The target is a DUF2789 domain-containing protein from Oceanospirillaceae. Its site is mostly helical and combines aspartates with tyrosine, isoleucine and arginine side chains. The binder is an antibody Fv. All structures and binding effects described here are computed, not measured.

Target sequence: MLYYDTEMQQLFKQLGLNDDPDSIDDFIEQNKIYTHELHIADAPCWSKSQSDFLRESIYYDSKWSDSIDELDIILRN

Starting design: VH: EVQLLESGPGLVKPSQTLSLTCTVSGGSIRRRYFDWSWIRQHPGKGLEWIGYISGSGSTNYNPSLKSRVAMSVDTSKNQFSLTLSSVTAADTAVYYCARQSKEYRDFAIWGQGTLVTVSS VL: DIQMTQSPSSLSASVGDRVTIACRASQSIDSKLNWYQQKPGKAPKLLIYAADRLLSGVPSRFSGSGSGTDFTLTISSVRPEDFATYFCQQAYSYPLTFGQGTKVDIK

Modelled complex:
């Protein structure tokens, strides 16, 4: 059973997605990234505003950057 | 906030090896979307990119220096290092470490720089 | 290697002047050009990336333009803290290369 910490759930809420553990599991399963070179913000699952938020957060080391790094890892496993 | 700091000897004799270390604080050296670069500035001259190393150890060196340059990363200490062998007076410069973005290949975060003088 | 040539090498300006610095690449670099400011004794500071994107926290009086081979950094109304040396840097191909610098002095 995978449980997501508060920071991951807050990231999903910030992205405008359902943040309960089952919804996070479903999102990850349906949106795996298989292209090794693809930037996480360029994945096809994001709206433009979600993509912009991810890209800016990574580039500027926002408070979200650690959670986004974790999501990146999870999406690629 | 991410900060970088260079360390190493300020004086190196000709023909010896220059060795510098950059300590990264406030963030992990293993960040996927960044590389870790060395850039030098000769007295009264412009900036020269020496090369980068990724958090996984992949390197890319300026061809003008590649026969003399080696870089390494120590993820347990959150540090990356530069060696430059067979130095001459032409290697006298201020040496900077910097974080290079992979997407834009820009340098938004720099160390304060350290002067290395090559003199007998 | 891609050579980056800045002009002028130096200029003098009064507070409030519009300052324009040119950077030319020896071949097309698309919009892959970054601009830096450097004050004596300090590391360069990124101002603009991807030709025209202002780094967060950089004053809006700074702007960049251009694509291909010809690029411009503009300071719309120069302030005392803007007297420094400015460098362009191409991000198109390795090795990454910098222009020789443009020194902006107070008149």
């Amino acid at each position: 059973m995978l449980y997501y910490d508060t920071e991951m759930q807050q990231l999903f809420k910030q992205l405008g997605l359902n943040d309960d553990p089952d919804s996070i599991d479903d999102f990850i399963e349906q949106n795996k990234i298989y292209t090794h070179e693809l930037h996480i913000a360029d994945a096809p699952c994001w709206s433009k505003s979600q993509s912009d938020f991810l890209r800016e957060s990574i580039y500027y080391d926002s408070k979200w950057s650690d959670s986004i790094d974790e999501l990146d890892i999870i999406l690629r496993n | 906030e991410v900060q970088l700091l260079e360390s190493g000897p300020g004086l190196v004799k000709p023909s010896q090896t220059l060795s510098l270390t950059c300590t990264v604080s406030g963030g992990s050296i293993r960040r996927r979307y960044f590389d870790w670069s060395w850039i030098r500035q000769h007295p009264g001259k412009g900036l020269e990119w020496i090369g980068y190393i990724s958090g996984s150890g992949s390197t890319n060196y300026n061809p003008s220096l590649k026969s003399r340059v080696a870089m390494s990363v120590d993820t347990s200490k959150n540090q990356f290092s530069l060696t430059l062998s067979s130095v001459t007076a032409a290697d006298t410069a201020v040496y900077y470490c910097a974080r290079q973005s992979k997407e834009y290949r820009d340098f938004a975060i720099w160390g304060q720089g350290t002067l290395v003088t090559v003199s007998s | 290697d891609i050579q980056m040539t800045q002009s002028p090498s130096s200029l003098s300006a009064s507070v409030g002047d519009r300052v324009t610095i040119a950077c030319r690449a020896s071949q097309s670099i698309d919009s892959k050009l970054n601009w830096y400011q450097q004050k004596p004794g300090k590391a360069p500071k990124l101002l603009i990336y991807a030709a025209d994107r202002l780094l967060s926290g950089v004053p809006s009086r700074f702007s960049g333009s251009g694509s291909g081979t010809d690029f411009t950094l503009t300071i719309s109304s120069v302030r005392p803290e803007d007297f420094a040396t400015y460098f362009c840097q191409q991000a198109y191909s390795y090795p990454l290369t910098f222009g020789q610098g443009t020194k902006v002095d107070i008149k």

Numbering runs sequentially along each chain. Binder residues are marked VH or VL, and unmarked residues belong to the target.

The first mutant is VH S101->N + VH D106->S + VL K32->E. VH D106 hydrogen-bonds to and rests against Y59, VH S101 grazes it, and VL K32 has no stable contact. The combination is predicted to impair binding severely. No reliable pose emerges, so losing the Y59 bond is only one possible cause.

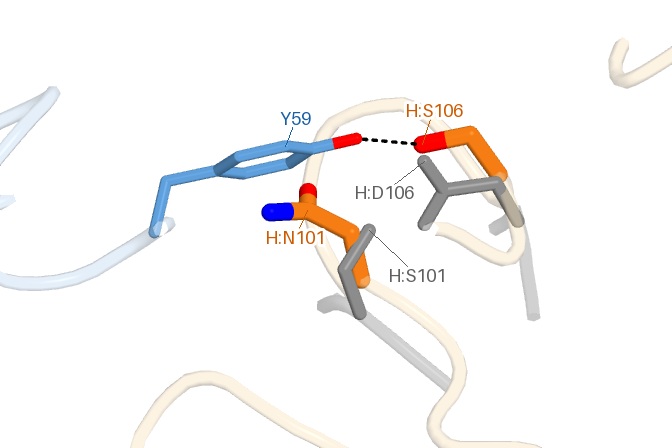
VH D106->S + VH S101->N near Y59, with old side chains gray, new ones orange and target residues blue. Throughout, dashed lines are the polar contacts of just the one model drawn; a bond that most other predictions lack is treated as absent in the text.

In VH R31->K + VH F34->L + VH E103->W, the original arginine engages S65, D66 and D69, the phenylalanine touches I58, and the glutamate pairs with R55. These swaps are predicted to destabilize the complex greatly. The mutant cannot be placed with confidence, and no single swap can be blamed.

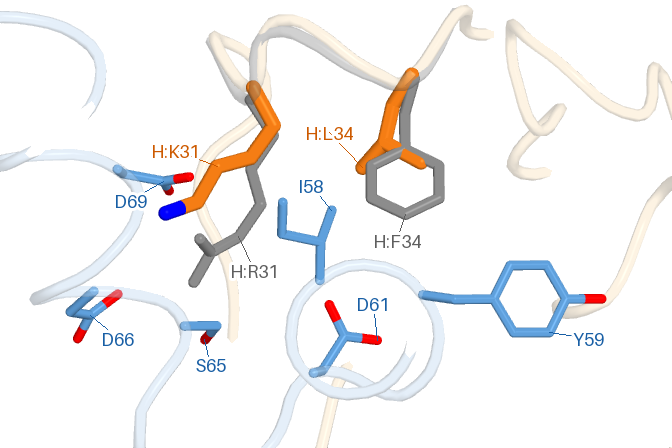
VH R31->K + VH F34->L, overlaid on the earlier pose near I58, S65, D66 and D69.

VH R31->L alone replaces the arginine that hydrogen-bonds to S65 and forms salt bridges with D66 and D69. It is predicted to impair binding sharply. Leucine merely lies against D69, and VH F34 loses I58. This acidic patch probably needs a positive partner.

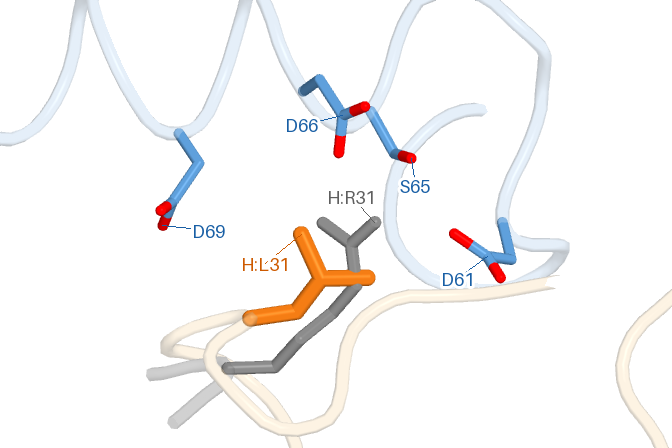
VH R31->L beside D61, S65, D66 and D69.

VL Y49->F removes the hydroxyl from a framework ring that lies against Y59. The swap is predicted to improve binding and is carried forward. Phenylalanine keeps the Y59 contact, while VH R31 settles against D69 and gives up S65 and D66. The hydroxyl appears dispensable, although the contacts do not clearly explain the gain.

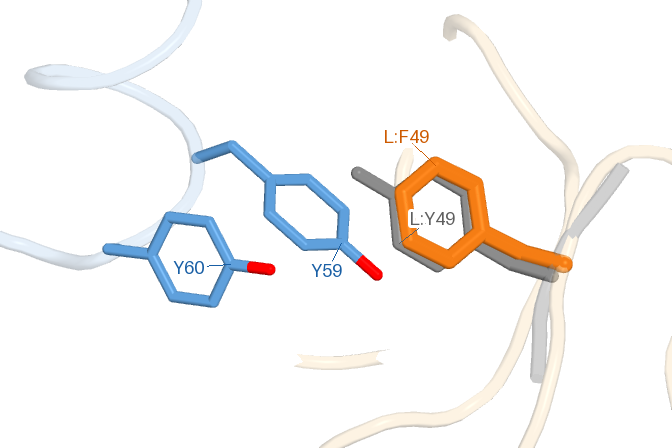
VL Y49->F beside Y59 and Y60.

VH Y33->T alters a ring that sits among H39, I40, I58 and D72, with hydrogen bonds to D72, R76 and the I40 backbone. Relative to the best design so far, it is predicted to destabilize the complex greatly. Threonine touches only I58 and is probably too short to fill the space or reach the polar partners.

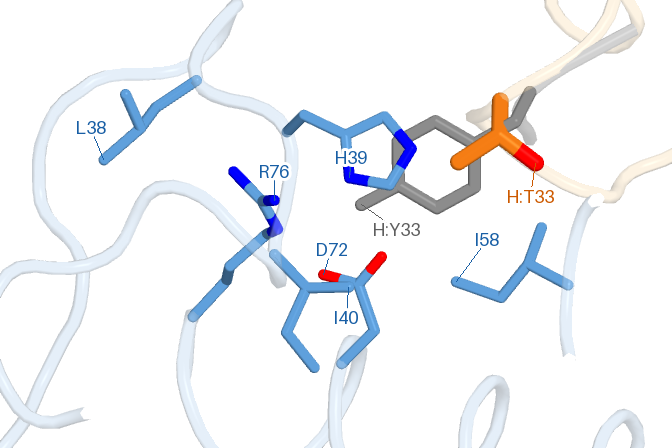
VH Y33->T among H39, I40, I58, D72 and R76.

VH R31->I replaces an arginine that now bridges D61 and D69. This is predicted to impair binding severely. Isoleucine only brushes D69, likely leaving the aspartates short of a countercharge.

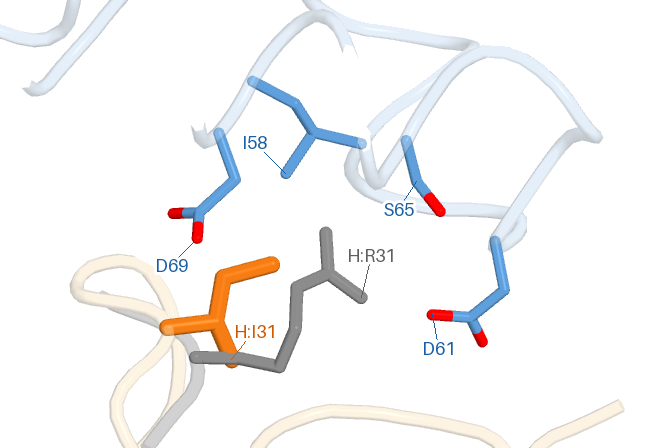
VH R31->I near I58, D61, S65 and D69.

VH Y33->V + VH R99->S + VH D106->N changes, respectively, the ring beside I40 and D72, a salt bridge partner of D61 and a hydrogen bond partner of Y59. Together they are predicted to destabilize the complex strongly. No dependable pose results, plausibly because several anchors change at once.

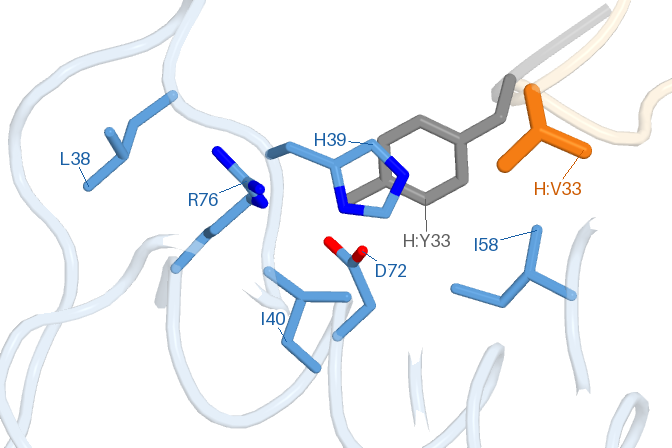
VH Y33->V, overlaid on the earlier pose near H39, I40, I58, D72 and R76.

Next comes VH Y104->N + VH I109->P + VL L55->N. The tyrosine touches Y59, the isoleucine grazes D61, and the leucine covers Y59 and Y60. The mutant is predicted to impair binding greatly. VL N55 hydrogen-bonds to Y60, but neither new VH residue holds a contact, VH R99 loses D61, and VL F49 loses Y59. Reduced cover of the target's tyrosines, or loop distortion by proline, may be responsible.

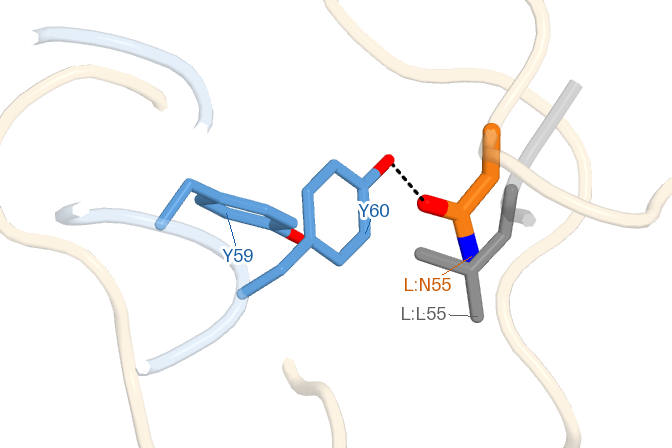
VL L55->N beside Y59 and Y60.

VH R32->Y replaces an arginine that pairs with D72 but also lies against the like-charged R76. The swap is predicted to destabilize the complex. Tyrosine rests on D72, and VH E103 gains a hydrogen bond to H39, apparently too little to repay the lost salt bridge.

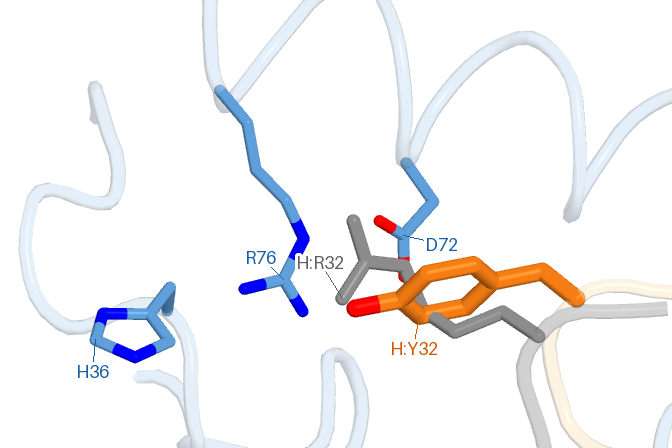
VH R32->Y near H36, D72 and R76.

VH R31->L recurs, now alongside VL F49, where the arginine pairs with D61 and D69. It is again predicted to impair binding sharply. Leucine only skims both aspartates, suggesting that nonpolar bulk cannot replace the salt bridges.

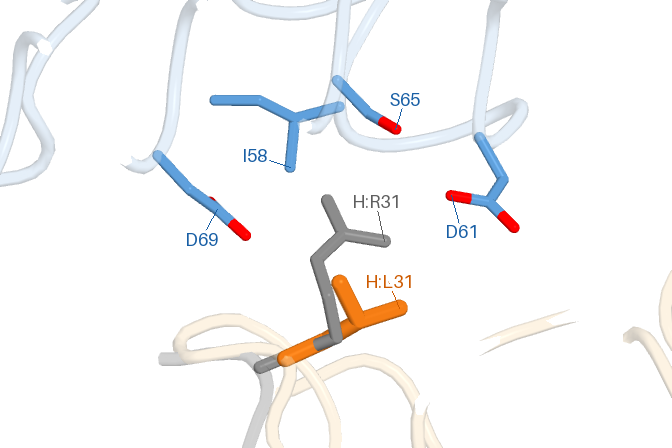
VH R31->L near I58, D61, S65 and D69.

In VH R32->L + VH I109->H + VL S56->R, the old arginine contacts D72 and R76, the isoleucine grazes D61, and the serine touches Y60 and bonds to it through the backbone. The set is predicted to stabilize the complex, and all three swaps are kept. VH L32 fits against D69, D72 and I73, with a backbone hydrogen bond to D69. VL R56 retains the Y60 contacts and adds a salt bridge to the target's E56, while VH H109 stays marginal and VH E103 gains a hydrogen bond to H39. Better packing, relief of repulsion from R76 and the new charge pair may each contribute.

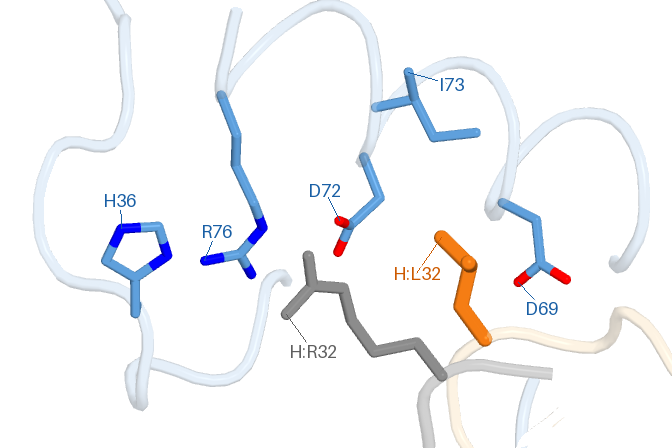
VH R32->L among D69, D72, I73 and R76.

VH L32->Y + VH Y33->K + VL L54->S changes the leucine on D69, D72 and I73, the ring bonded to I40, D72 and R76, and a leucine grazing Y60. Against the best design so far, this is predicted to impair binding severely. VH Y32 hydrogen-bonds to D72, and VH K33 pairs with D72 while touching H39 and I58, but VH F34 loses I58 and Y59. The new polar contacts seem a poor trade for close packing.

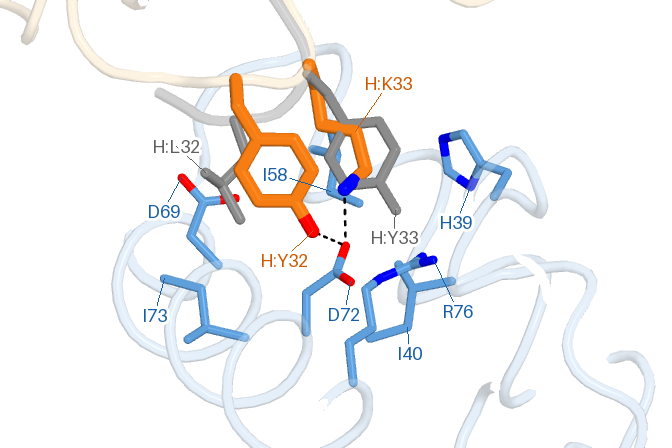
VH L32->Y + VH Y33->K near H39, I40, I58, D69, D72 and I73.

VH L32->V + VH R99->Y + VH S101->G alters the same VH leucine, the arginine paired with D61 and a serine now resting on Y59. The mutant is predicted to destabilize the complex greatly. Valine keeps D69 but misses D72 and I73, tyrosine scarcely reaches D61, and glycine holds no contact. Lost packing and the lost salt bridge are both plausible causes.

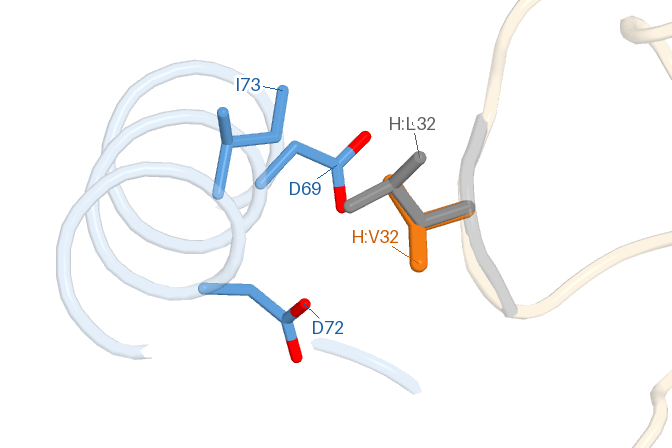
VH L32->V beside D69, D72 and I73.

VH Y33->F + VL F49->L + VL L55->F involves the tyrosine bonded to I40, D72 and R76, a ring on Y59, and a leucine on Y59 and Y60. The combination is predicted to impair binding. All three positions keep their packing partners, but VH F33 makes no hydrogen bonds and VH F34 loses I58. The missing hydroxyl is a likely cause, though the VL swaps may also matter.

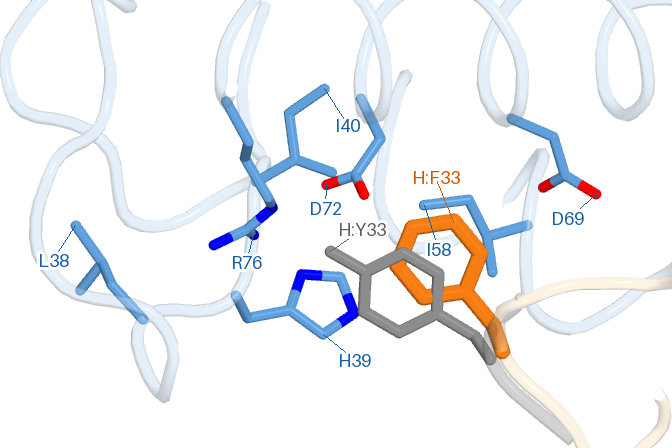
VH Y33->F among H39, I40, I58, D69, D72 and R76.

VH H109->N replaces a histidine that just reaches D61. Predicted binding is essentially unchanged, and histidine stays. Asparagine makes no lasting contact, consistent with a peripheral position.

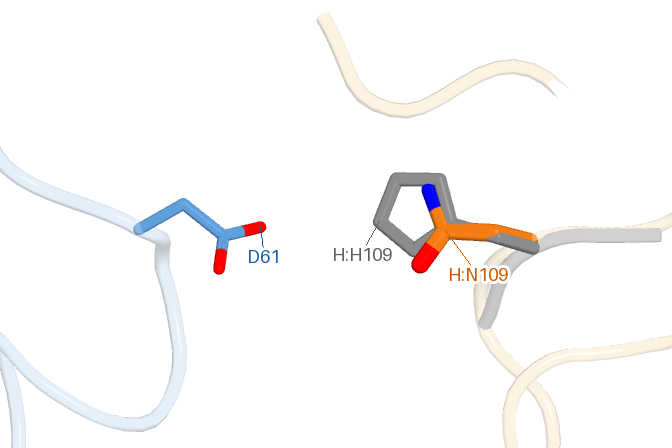
VH H109->N near D61.

VH R31->H exchanges the arginine spanning D61 and D69. It is predicted to destabilize the complex strongly. Histidine hydrogen-bonds only to S65, and is probably too short and too seldom charged to pair with the aspartates.

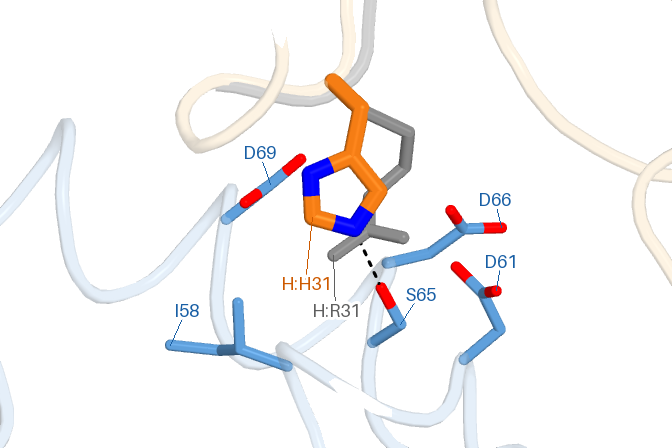
VH R31->H near D61, S65, D66 and D69.

VH R30->K changes an arginine with no persistent target contact. The swap is predicted to leave binding about the same and is not adopted. Lysine also stays clear of the target, which likely explains the tolerance.

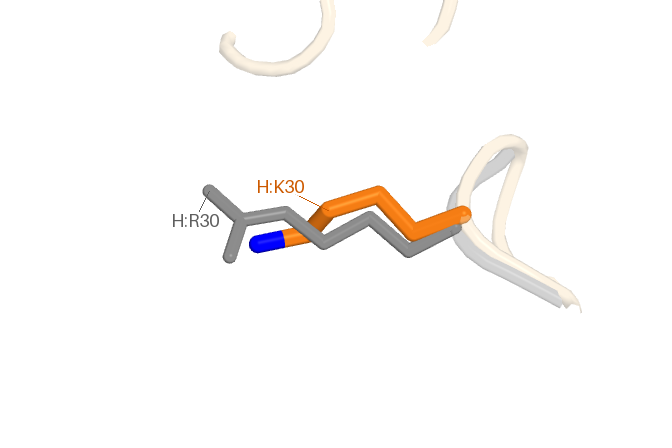
VH R30->K, with no target residue close enough to draw.

The best design overall carries VH R32->L + VH I109->H + VL Y49->F + VL S56->R. It is predicted to improve binding greatly over the start, with a confidently modelled interface.

Final design: VH: EVQLLESGPGLVKPSQTLSLTCTVSGGSIRRLYFDWSWIRQHPGKGLEWIGYISGSGSTNYNPSLKSRVAMSVDTSKNQFSLTLSSVTAADTAVYYCARQSKEYRDFAHWGQGTLVTVSS VL: DIQMTQSPSSLSASVGDRVTIACRASQSIDSKLNWYQQKPGKAPKLLIFAADRLLRGVPSRFSGSGSGTDFTLTISSVRPEDFATYFCQQAYSYPLTFGQGTKVDIK

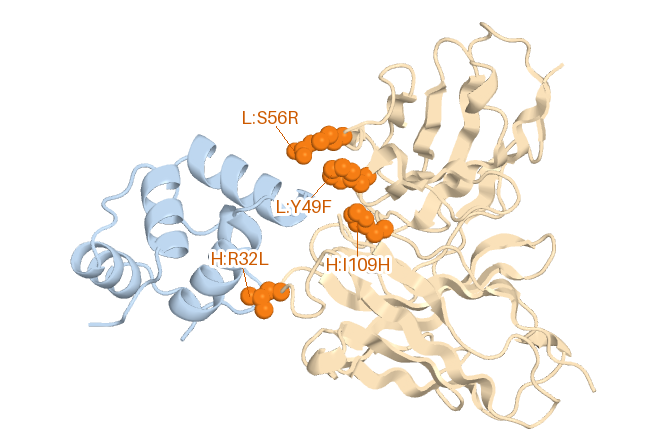
The final complex, with the target pale blue, the binder pale orange and side chains that differ from the start as orange spheres.

For this target, the predictions favor arginine at VH 31 to pair with D61 and D69, and tyrosine at VH 33 to fill the space by H39, I40 and I58 while hydrogen-bonding to I40, D72 and R76. Between them, leucine at VH 32 suits the surface of D69, D72 and I73, although its support comes from a combined mutant that also places VL R56 against E56. Around Y59 and Y60, the models favor aromatic and nonpolar cover from VH F34, VH Y104, VL F49 and VL L55. Polar contacts from VH D106 to Y59, VH R99 to D61 and VH E103 to R55 complete the interface, though none is tested alone. The predictions argue against leucine, isoleucine or histidine at VH 31, tyrosine at VH 32, a small residue at VH 33 and, less directly, polar replacements for the side chains covering Y59.